Engineer: The target is a plasmid stabilization protein from Chryseobacterium.

Target sequence: MRIIFSEIASRSYEDIIEFLSRNWTEKEISLFIDEAEKVAEKLKKGKFNLYQKYSHNVRSALIGKKHVRMFFRKESEDLIKVLLFFDMRQDPQKLLDLLS

Starting minibinder sequence: MSLSKLRKIVLKVVKLAENIKEGEIKKILKEALKVLKEVKEDFNNELENIIEEYYGPGGYKKLMKKAAELALKAYAKYFIKYFEEN

A model of the two together, with the target as the first chain:
């Protein structure tokens, strides 16, 4: 299974990491990073169906002490696209706009 | 380069920055430079600014926080690259 990241996913991950660097401890950052890596590793192994369904071909994982939701779409039998890392404390309308 | 190796170095920098002691400033800066080198980012100008901030008022605490931030940002870019290429 191949993984690609959308431009929005890459930017949102970097923005969340920057926020965590200012506001979270090393232990909390370590857990977030570990959780994101584990999701990516499982997706590479084709374990897309483990994750909560968001829509027809889009699923998500809750990470970072349930503060962040990672969204990904199955593009084909051998390709998953990570769409977004979303801080759940933001306006829910922003999530809908980013996933449209 | 191994993603787990980079993660260990970055988290070491973050941990050292949480418990800042004057004698640890060189160690934290050295570890942050390792991260920047491993991801082939050119931060020479930012390194010079970090050094200047260290010798200014309130400098060493500000330096350590900046070093941790830069290391984490470099890790984030490498995370994306790693999973797309491997």
């Amino acid at each position: 299974m191949r993984i690609i990241f959308s431009e929005i996913a890459s930017r949102s991950y970097e923005d969340i990491i920057e926020f965590l660097s200012r506001n979270w401890t090393e232990k909390e950052i370590s857990l977030f990073i570990d959780e994101a890596e584990k999701v990516a590793e499982k997706l590479k192994k084709g374990k897309f169906n483990l994750y909560q369904k968001y829509s027809h071909n889009v699923r998500s994982a809750l990470i970072g002490k349930k503060h962040v939701r990672m969204f990904f779409r199955k593009e084909s039998e051998d390709l998953i696209k990570v769409l977004l890392f979303f801080d759940m404390r933001q306006d829910p309308q922003k999530l809908l706009d980013l996933l449209s | 380069m191994s993603l787990s190796k980079l993660r260990k170095i970055v988290l070491k920098v973050v941990k050292l920055a949480e418990n800042i002691k004057e004698g640890e400033i060189k160690k934290i800066l050295k570890e942050a430079l390792k991260v920047l080198k491993e991801v082939k980012e050119d931060f020479n100008n930012e390194l010079e600014n970090i050094i200047e901030e260290y010798y200014g008022p309130g400098g060493y605490k500000k330096l350590m926080k900046k070093a941790a931030e830069l290391a984490l940002k470099a890790y984030a870019k490498y995370f994306i690259k790693y999973f797309e290429e491997n």

Analyst: Every structure and outcome here reflects a computed view of the interface, and none is a laboratory measurement.

Engineer: Does Y to F at position 78 of the binder improve its fit to the target?

Analyst: No, predicted binding is about the same, so the starting sequence remains our template, the best design so far. Neither ring makes a lasting target contact from this spot in helix 4, which suggests the tyrosine hydroxyl contributes little.

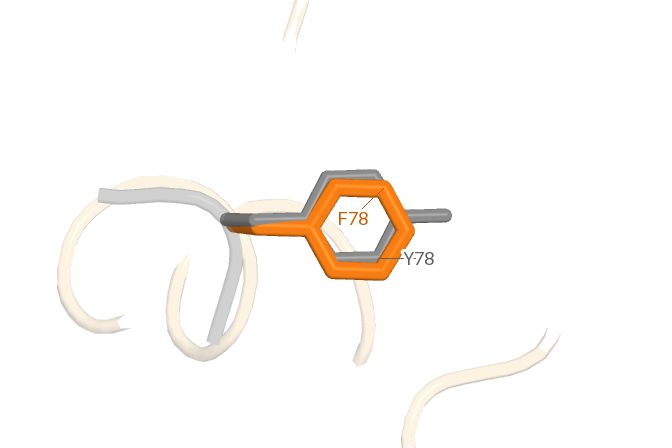
Y to F at position 78, with the old side chain gray and the new one orange; target residues, blue in close-ups, are too distant to appear. Here and below, any dashes link polar atoms that lie close in one sampled model; only those that persist from model to model count as bonds in the text.

Engineer: Is K to R at position 15 worth pursuing?

Analyst: Not for binding, which is predicted to stay level, so the template keeps lysine. Both side chains rest against target E26 from helix 1. Arginine adds a salt bridge to it, while binder F83 loses contact with target K44. Water competes for charged groups, which may limit the new bridge's value.

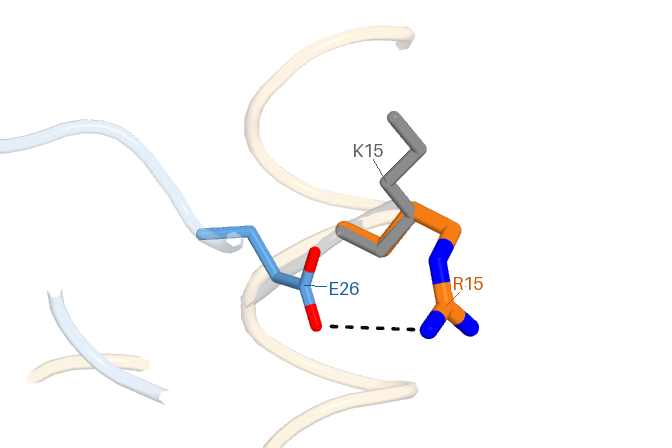
K to R at position 15, beside target E26.

Engineer: Up, down or flat: how does R to L at position 7 affect binding?

Analyst: Sharply down in the prediction, so arginine stays. From helix 1, binder R7 lies against target I33 and E37 and forms salt bridges with D34 and E37. With leucine, the binder cannot be placed reliably. Removing the positive charge that faces those acidic residues is a plausible cause.

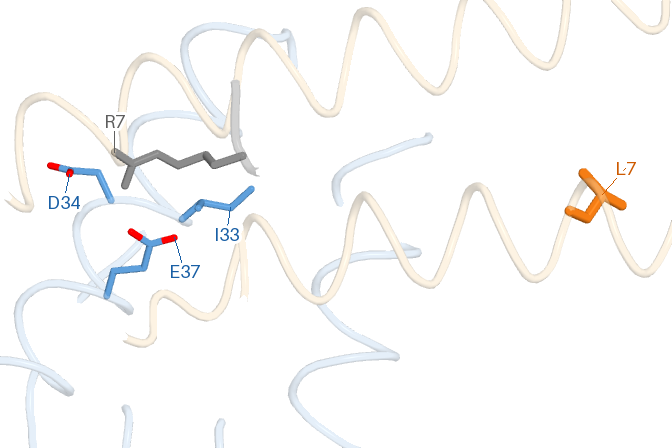
R to L at position 7, overlaid on the template's pose, with target I33, D34 and E37.

Engineer: Does F to K at position 83 impair binding?

Analyst: Yes, modelled binding is impaired, and the design is dropped. Binder F83, late in helix 4, touches target F5, E37, A40, E41 and K44. Lysine keeps F5 and A40 and forms a salt bridge with E41, but loses the others, and some packing shifts elsewhere. A charge pair apparently cannot replace the ring's broad surface.

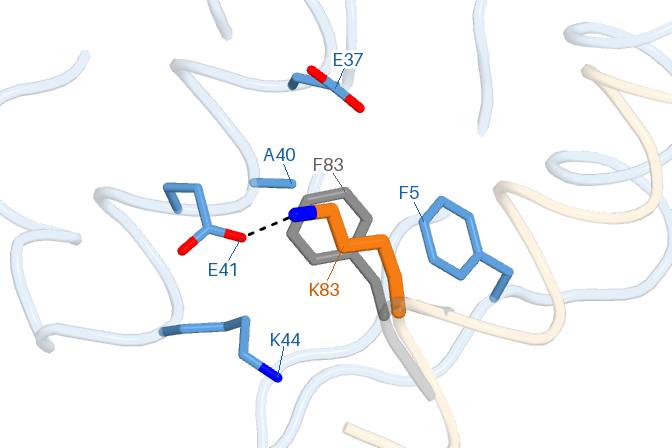
F to K at position 83, among target F5, E37, A40, E41 and K44.

Engineer: Would you expect R to F at position 7 to help the binder engage?

Analyst: No, it is expected to hinder engagement, and the template stands. Phenylalanine loses arginine's salt bridges and finds no stable contact of its own. Binder L11 and V14 also come away from target E26, and L11 from target S30, suggesting that arginine helps seat this stretch of helix 1.

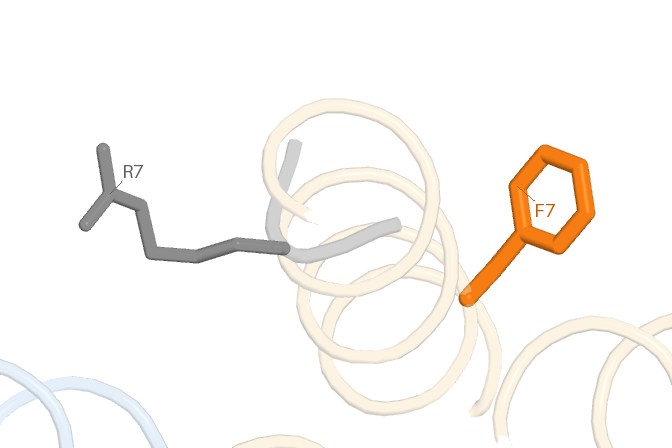
R to F at position 7, with the old binder overlaid on the new pose and no target residue in range.

Engineer: With Y to N at position 75, does the binder hold more tightly or more loosely than the template?

Analyst: Far more loosely, by prediction, so tyrosine stays. Binder Y75 in helix 4 leans on target I33 and hydrogen bonds to target E37. The asparagine design has no trustworthy pose to inspect, but that side chain is probably too short to do both jobs.

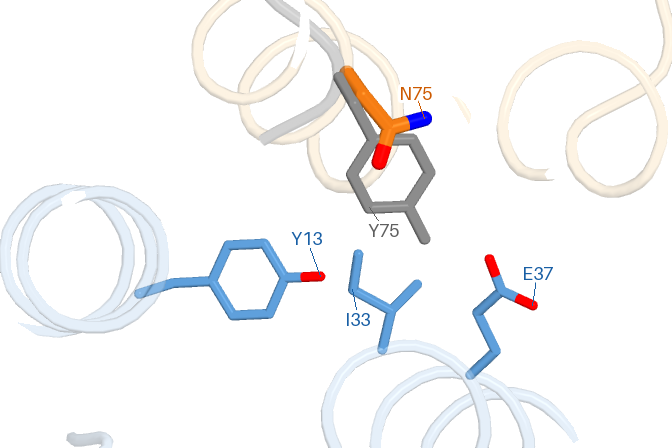
Y to N at position 75, with target Y13, I33 and E37.

Engineer: Does Y to H at position 75 improve complementarity?

Analyst: No, computed binding worsens, and the replacement is left out. Histidine preserves ring packing against target I33, but the hydrogen bond to target E37 disappears. With no other contacts changing, this points to the reach of tyrosine's hydroxyl as important.

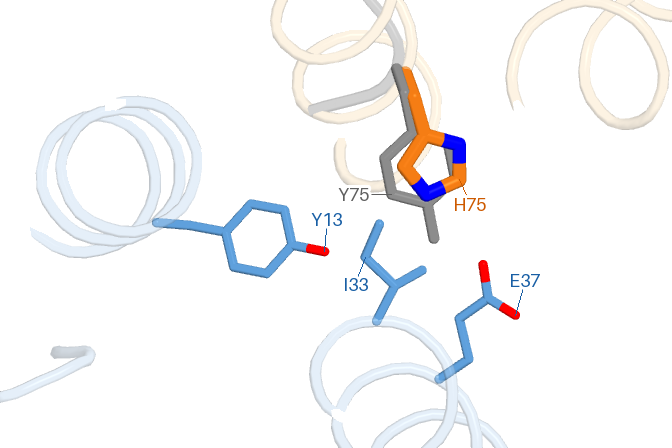
Y to H at position 75, with target Y13, I33 and E37.

Engineer: Is L to R at position 11, together with N to K at position 86, worth pursuing?

Analyst: No, it is predicted to bind far worse, and neither is kept. Binder L11 in helix 1 touches target E26 and S30, while the backbone of the binder's terminal N86 hydrogen bonds to target K44. The new design yields no dependable pose. Arginine may fit poorly where leucine sat, but the two replacements cannot be judged separately.

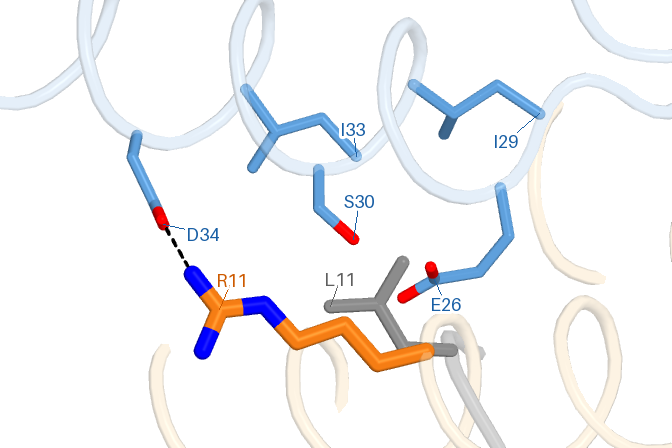
L to R at position 11, with target E26, I29, S30, I33 and D34.

Engineer: Up, down or flat for R to A at position 7 plus V to Y at position 14?

Analyst: Down, as modelled, so the template is unchanged. Alanine gives up arginine's packing and salt bridges, and tyrosine loses valine's contact with target E26. The pose shifts, and binder L3 and L11 lose their target contacts too. Helix 1 seems to disengage, and either replacement could contribute.

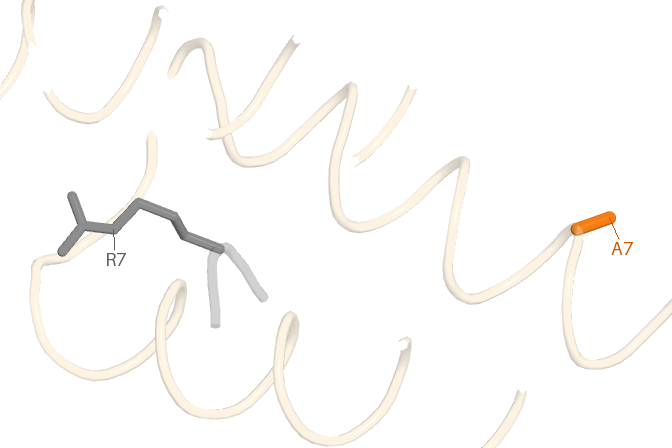
R to A at position 7, with the old binder overlaid on the new pose and no target residue in range.

Engineer: Does K to N at position 40 impair binding?

Analyst: No, it improves predicted binding, and this design becomes the template. Neither residue at this loop position holds a contact with the target. Binder L72 gains packing against target I17, but that also appears with the replacement at position 78, without benefit. The contacts therefore leave the gain unexplained.

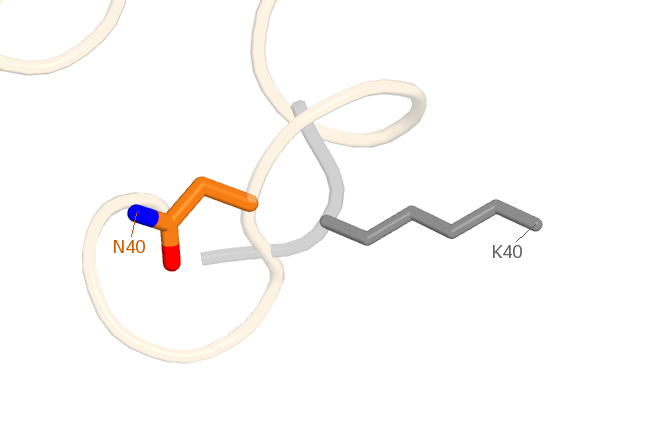
K to N at position 40, with no target residue near enough to show.

Engineer: Would you expect I to P at position 20 to help?

Analyst: Yes, it is expected to help greatly, and P20 joins N40 in the template. This is another loop position with no lasting target contact before or after. An unfavorable approach between binder E69 and target E18, both negative, disappears. Proline restricts the backbone and may steady the loop after helix 1, though that is an inference.

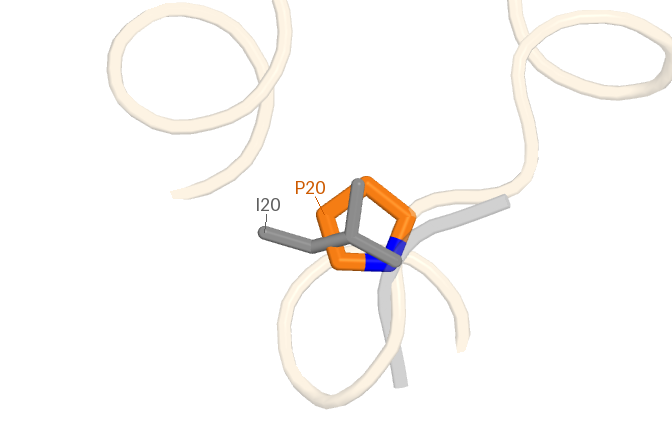
I to P at position 20, with no target residue near enough to show.

Engineer: On this template, does R to L at position 7 bind more tightly or more loosely?

Analyst: Much more loosely in the prediction, so arginine stays again. This time there is a pose to read: leucine still touches target I33, but loses arginine's interactions with target D34 and E37. Hydrophobic contact alone appears insufficient beside this acidic patch.

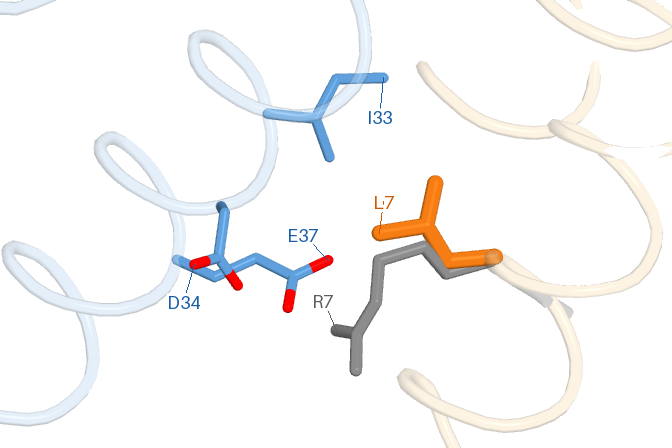
R to L at position 7, with target I33, D34 and E37.

Engineer: Does F to T at position 79 improve the fit at the interface?

Analyst: No, computed binding is essentially unchanged, and the template keeps phenylalanine. Binder F79 in helix 4 touches target F5, Y13, A36 and E37, whereas threonine reaches only E37. Binder R7 also loses its packing on target E37. Binder I80 picks up target Y13, which may partly compensate. A residue with many neighbors is not necessarily indispensable.

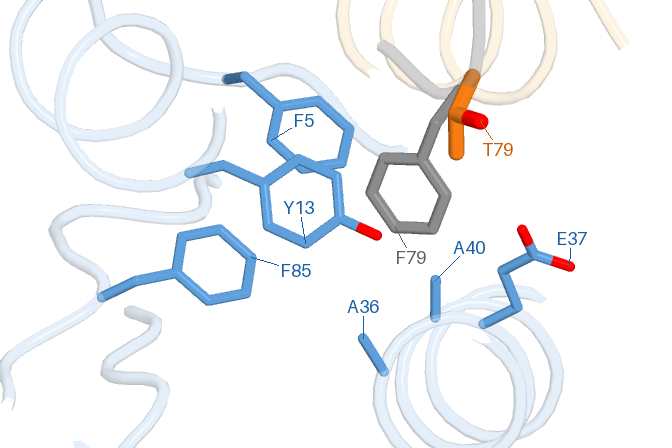
F to T at position 79, among target F5, Y13, A36, E37, A40 and F85.

Engineer: Is Y to V at position 75 worth pursuing?

Analyst: No, it is predicted to bind far worse and is discarded. Valine still touches target I33 but cannot hydrogen bond to target E37. Binder R7 and L72 also lose packing against target E37 and I17, respectively. Tyrosine's length and polar tip seem to support the surrounding interface as well.

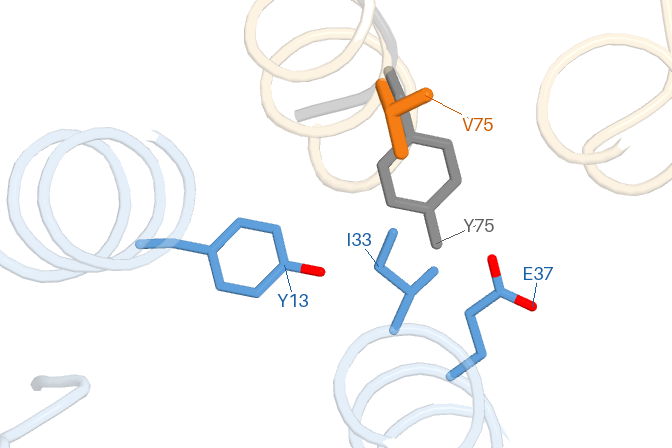
Y to V at position 75, with target Y13, I33 and E37.

Engineer: Up, down or flat for V to T at position 14 with N to S at position 44?

Analyst: Up, by prediction, and both enter the template. Threonine in helix 1 keeps valine's contact with target E26, while position 44 in helix 3 has no stable target contact either way. A similar shape with a hydroxyl may suit an acidic neighbor, but the contacts do not explain the gain, and neither replacement can take sole credit.

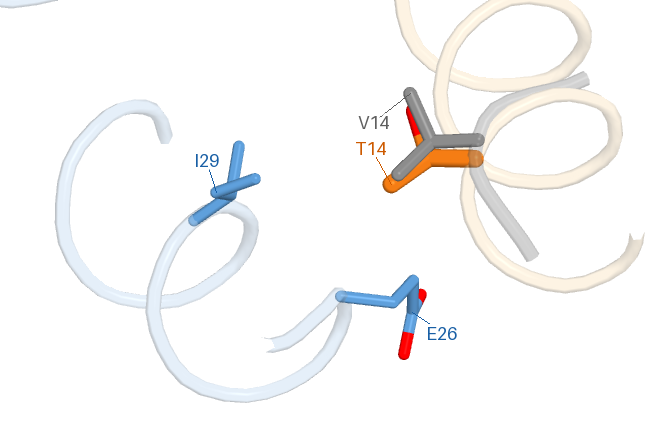
V to T at position 14, with target E26 and I29.

Engineer: Does I to W at position 80, combined with F to I at position 83, impair binding?

Analyst: Yes, modelled binding suffers, so neither carries forward. In helix 4, tryptophan keeps the packing on target F5 and S10 and adds a hydrogen bond to target E14. Binder I83 retains target F5 and A40 and gains I3, but loses E37, E41 and K44. Those losses may outweigh the gains, although tryptophan's bulk could also be a cost.

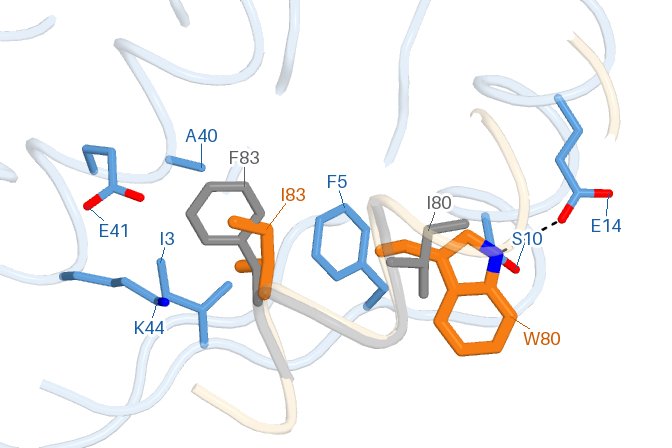
I to W at position 80 and F to I at position 83, with target I3, F5, S10, E14, A40, E41 and K44.

Engineer: Would you expect T to S at position 14 and F to Y at position 83 to help engagement?

Analyst: No, the pair is expected to hinder it, and the template stands. Serine still touches target E26. Tyrosine keeps target F5, A40 and E41 and hydrogen bonds to E41, but loses E37 and K44. Elsewhere, binder L11 leaves target I33 and binder E69 meets target S21. Either the added hydroxyl or the missing threonine methyl could be responsible.

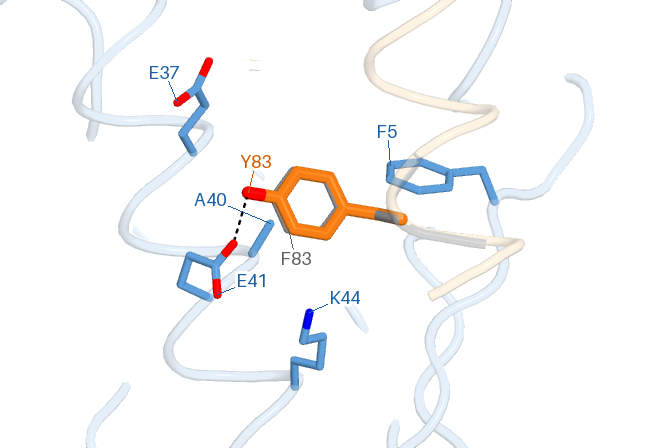
F to Y at position 83, among target F5, E37, A40, E41 and K44.

Engineer: Does L to I at position 11 with E to M at position 18 bind more tightly or more loosely than the template?

Analyst: More loosely, as computed, so both are left out. In helix 1, isoleucine keeps target S30 but trades target I33 for E26, a less natural partner for a hydrocarbon. Methionine still rests on target T25 but loses glutamate's hydrogen bond to the backbone of target E26. Both losses could matter.

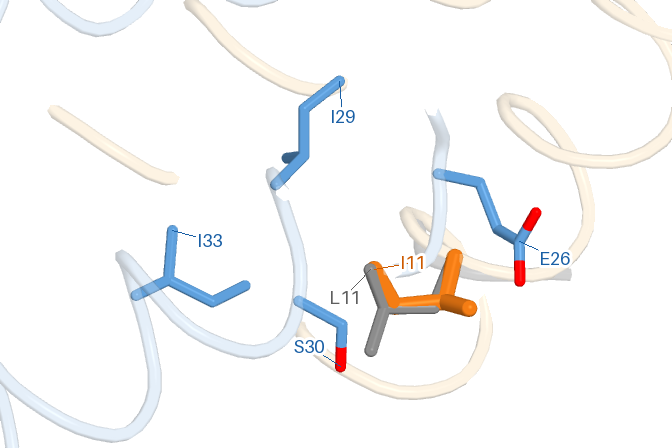
L to I at position 11, with target E26, I29, S30 and I33.

Engineer: Does L to I at position 11 with F to L at position 83 improve complementarity?

Analyst: No, predicted binding worsens, and the template is retained. Binder I11 touches target E26 in place of S30 and I33. Binder L83 keeps only target F5 and A40. Binder F79 also loses target F5, while binder E69 gains target S21. Packing looks thinner on both helices, so the decline cannot be assigned to one replacement.

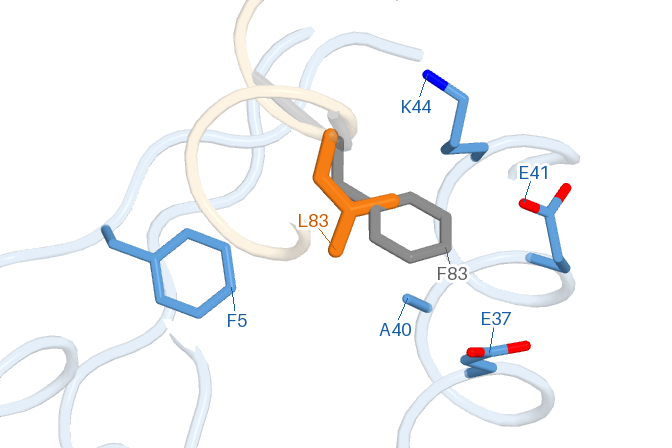
F to L at position 83, among target F5, E37, A40, E41 and K44.

Engineer: Which design is best overall?

Analyst: The one carrying V to T at position 14, I to P at position 20, K to N at position 40 and N to S at position 44. It is predicted to bind far better than the start, with a confidently modelled interface.

Its sequence is: MSLSKLRKIVLKVTKLAENPKEGEIKKILKEALKVLKEVNEDFSNELENIIEEYYGPGGYKKLMKKAAELALKAYAKYFIKYFEEN

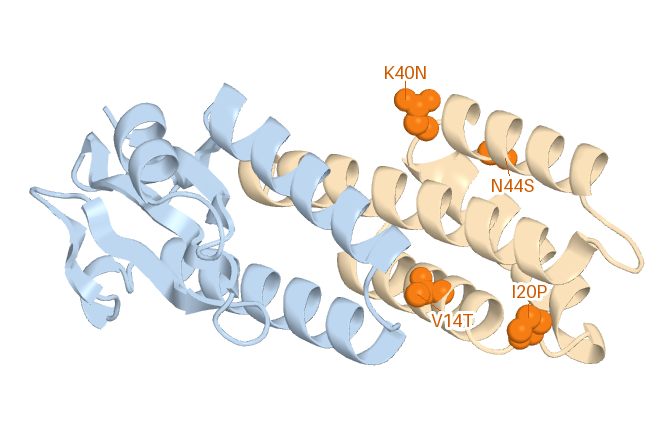
The whole final complex, with the target pale blue, the binder pale orange and side chains that differ from the start as orange spheres.

Engineer: What does this target want from a binder?

Analyst: The predictions favor an interface carried by helices 1 and 4, with three binder residues converging on target E37. Position 7 does best with arginine's long, positive side chain, and position 75 with tyrosine, which packs against target I33 while donating a hydrogen bond to E37. Position 83 favors phenylalanine's broad, nonpolar ring between target F5 and the helix bearing A40 and K44. Binder L11 against target I33 and binder E18 at the backbone of target E26 also look worth keeping, though that evidence comes from paired replacements.

The predictions discourage hydrophobic replacements at position 7, shorter side chains at 75, and trading the ring at 83 for a salt bridge. Positions 15, 78 and 79 tolerate the replacements tried. The predicted gains come from preserving the main contacts while placing proline at 20 and asparagine at 40 in the loops, and pairing threonine at 14 with serine at 44.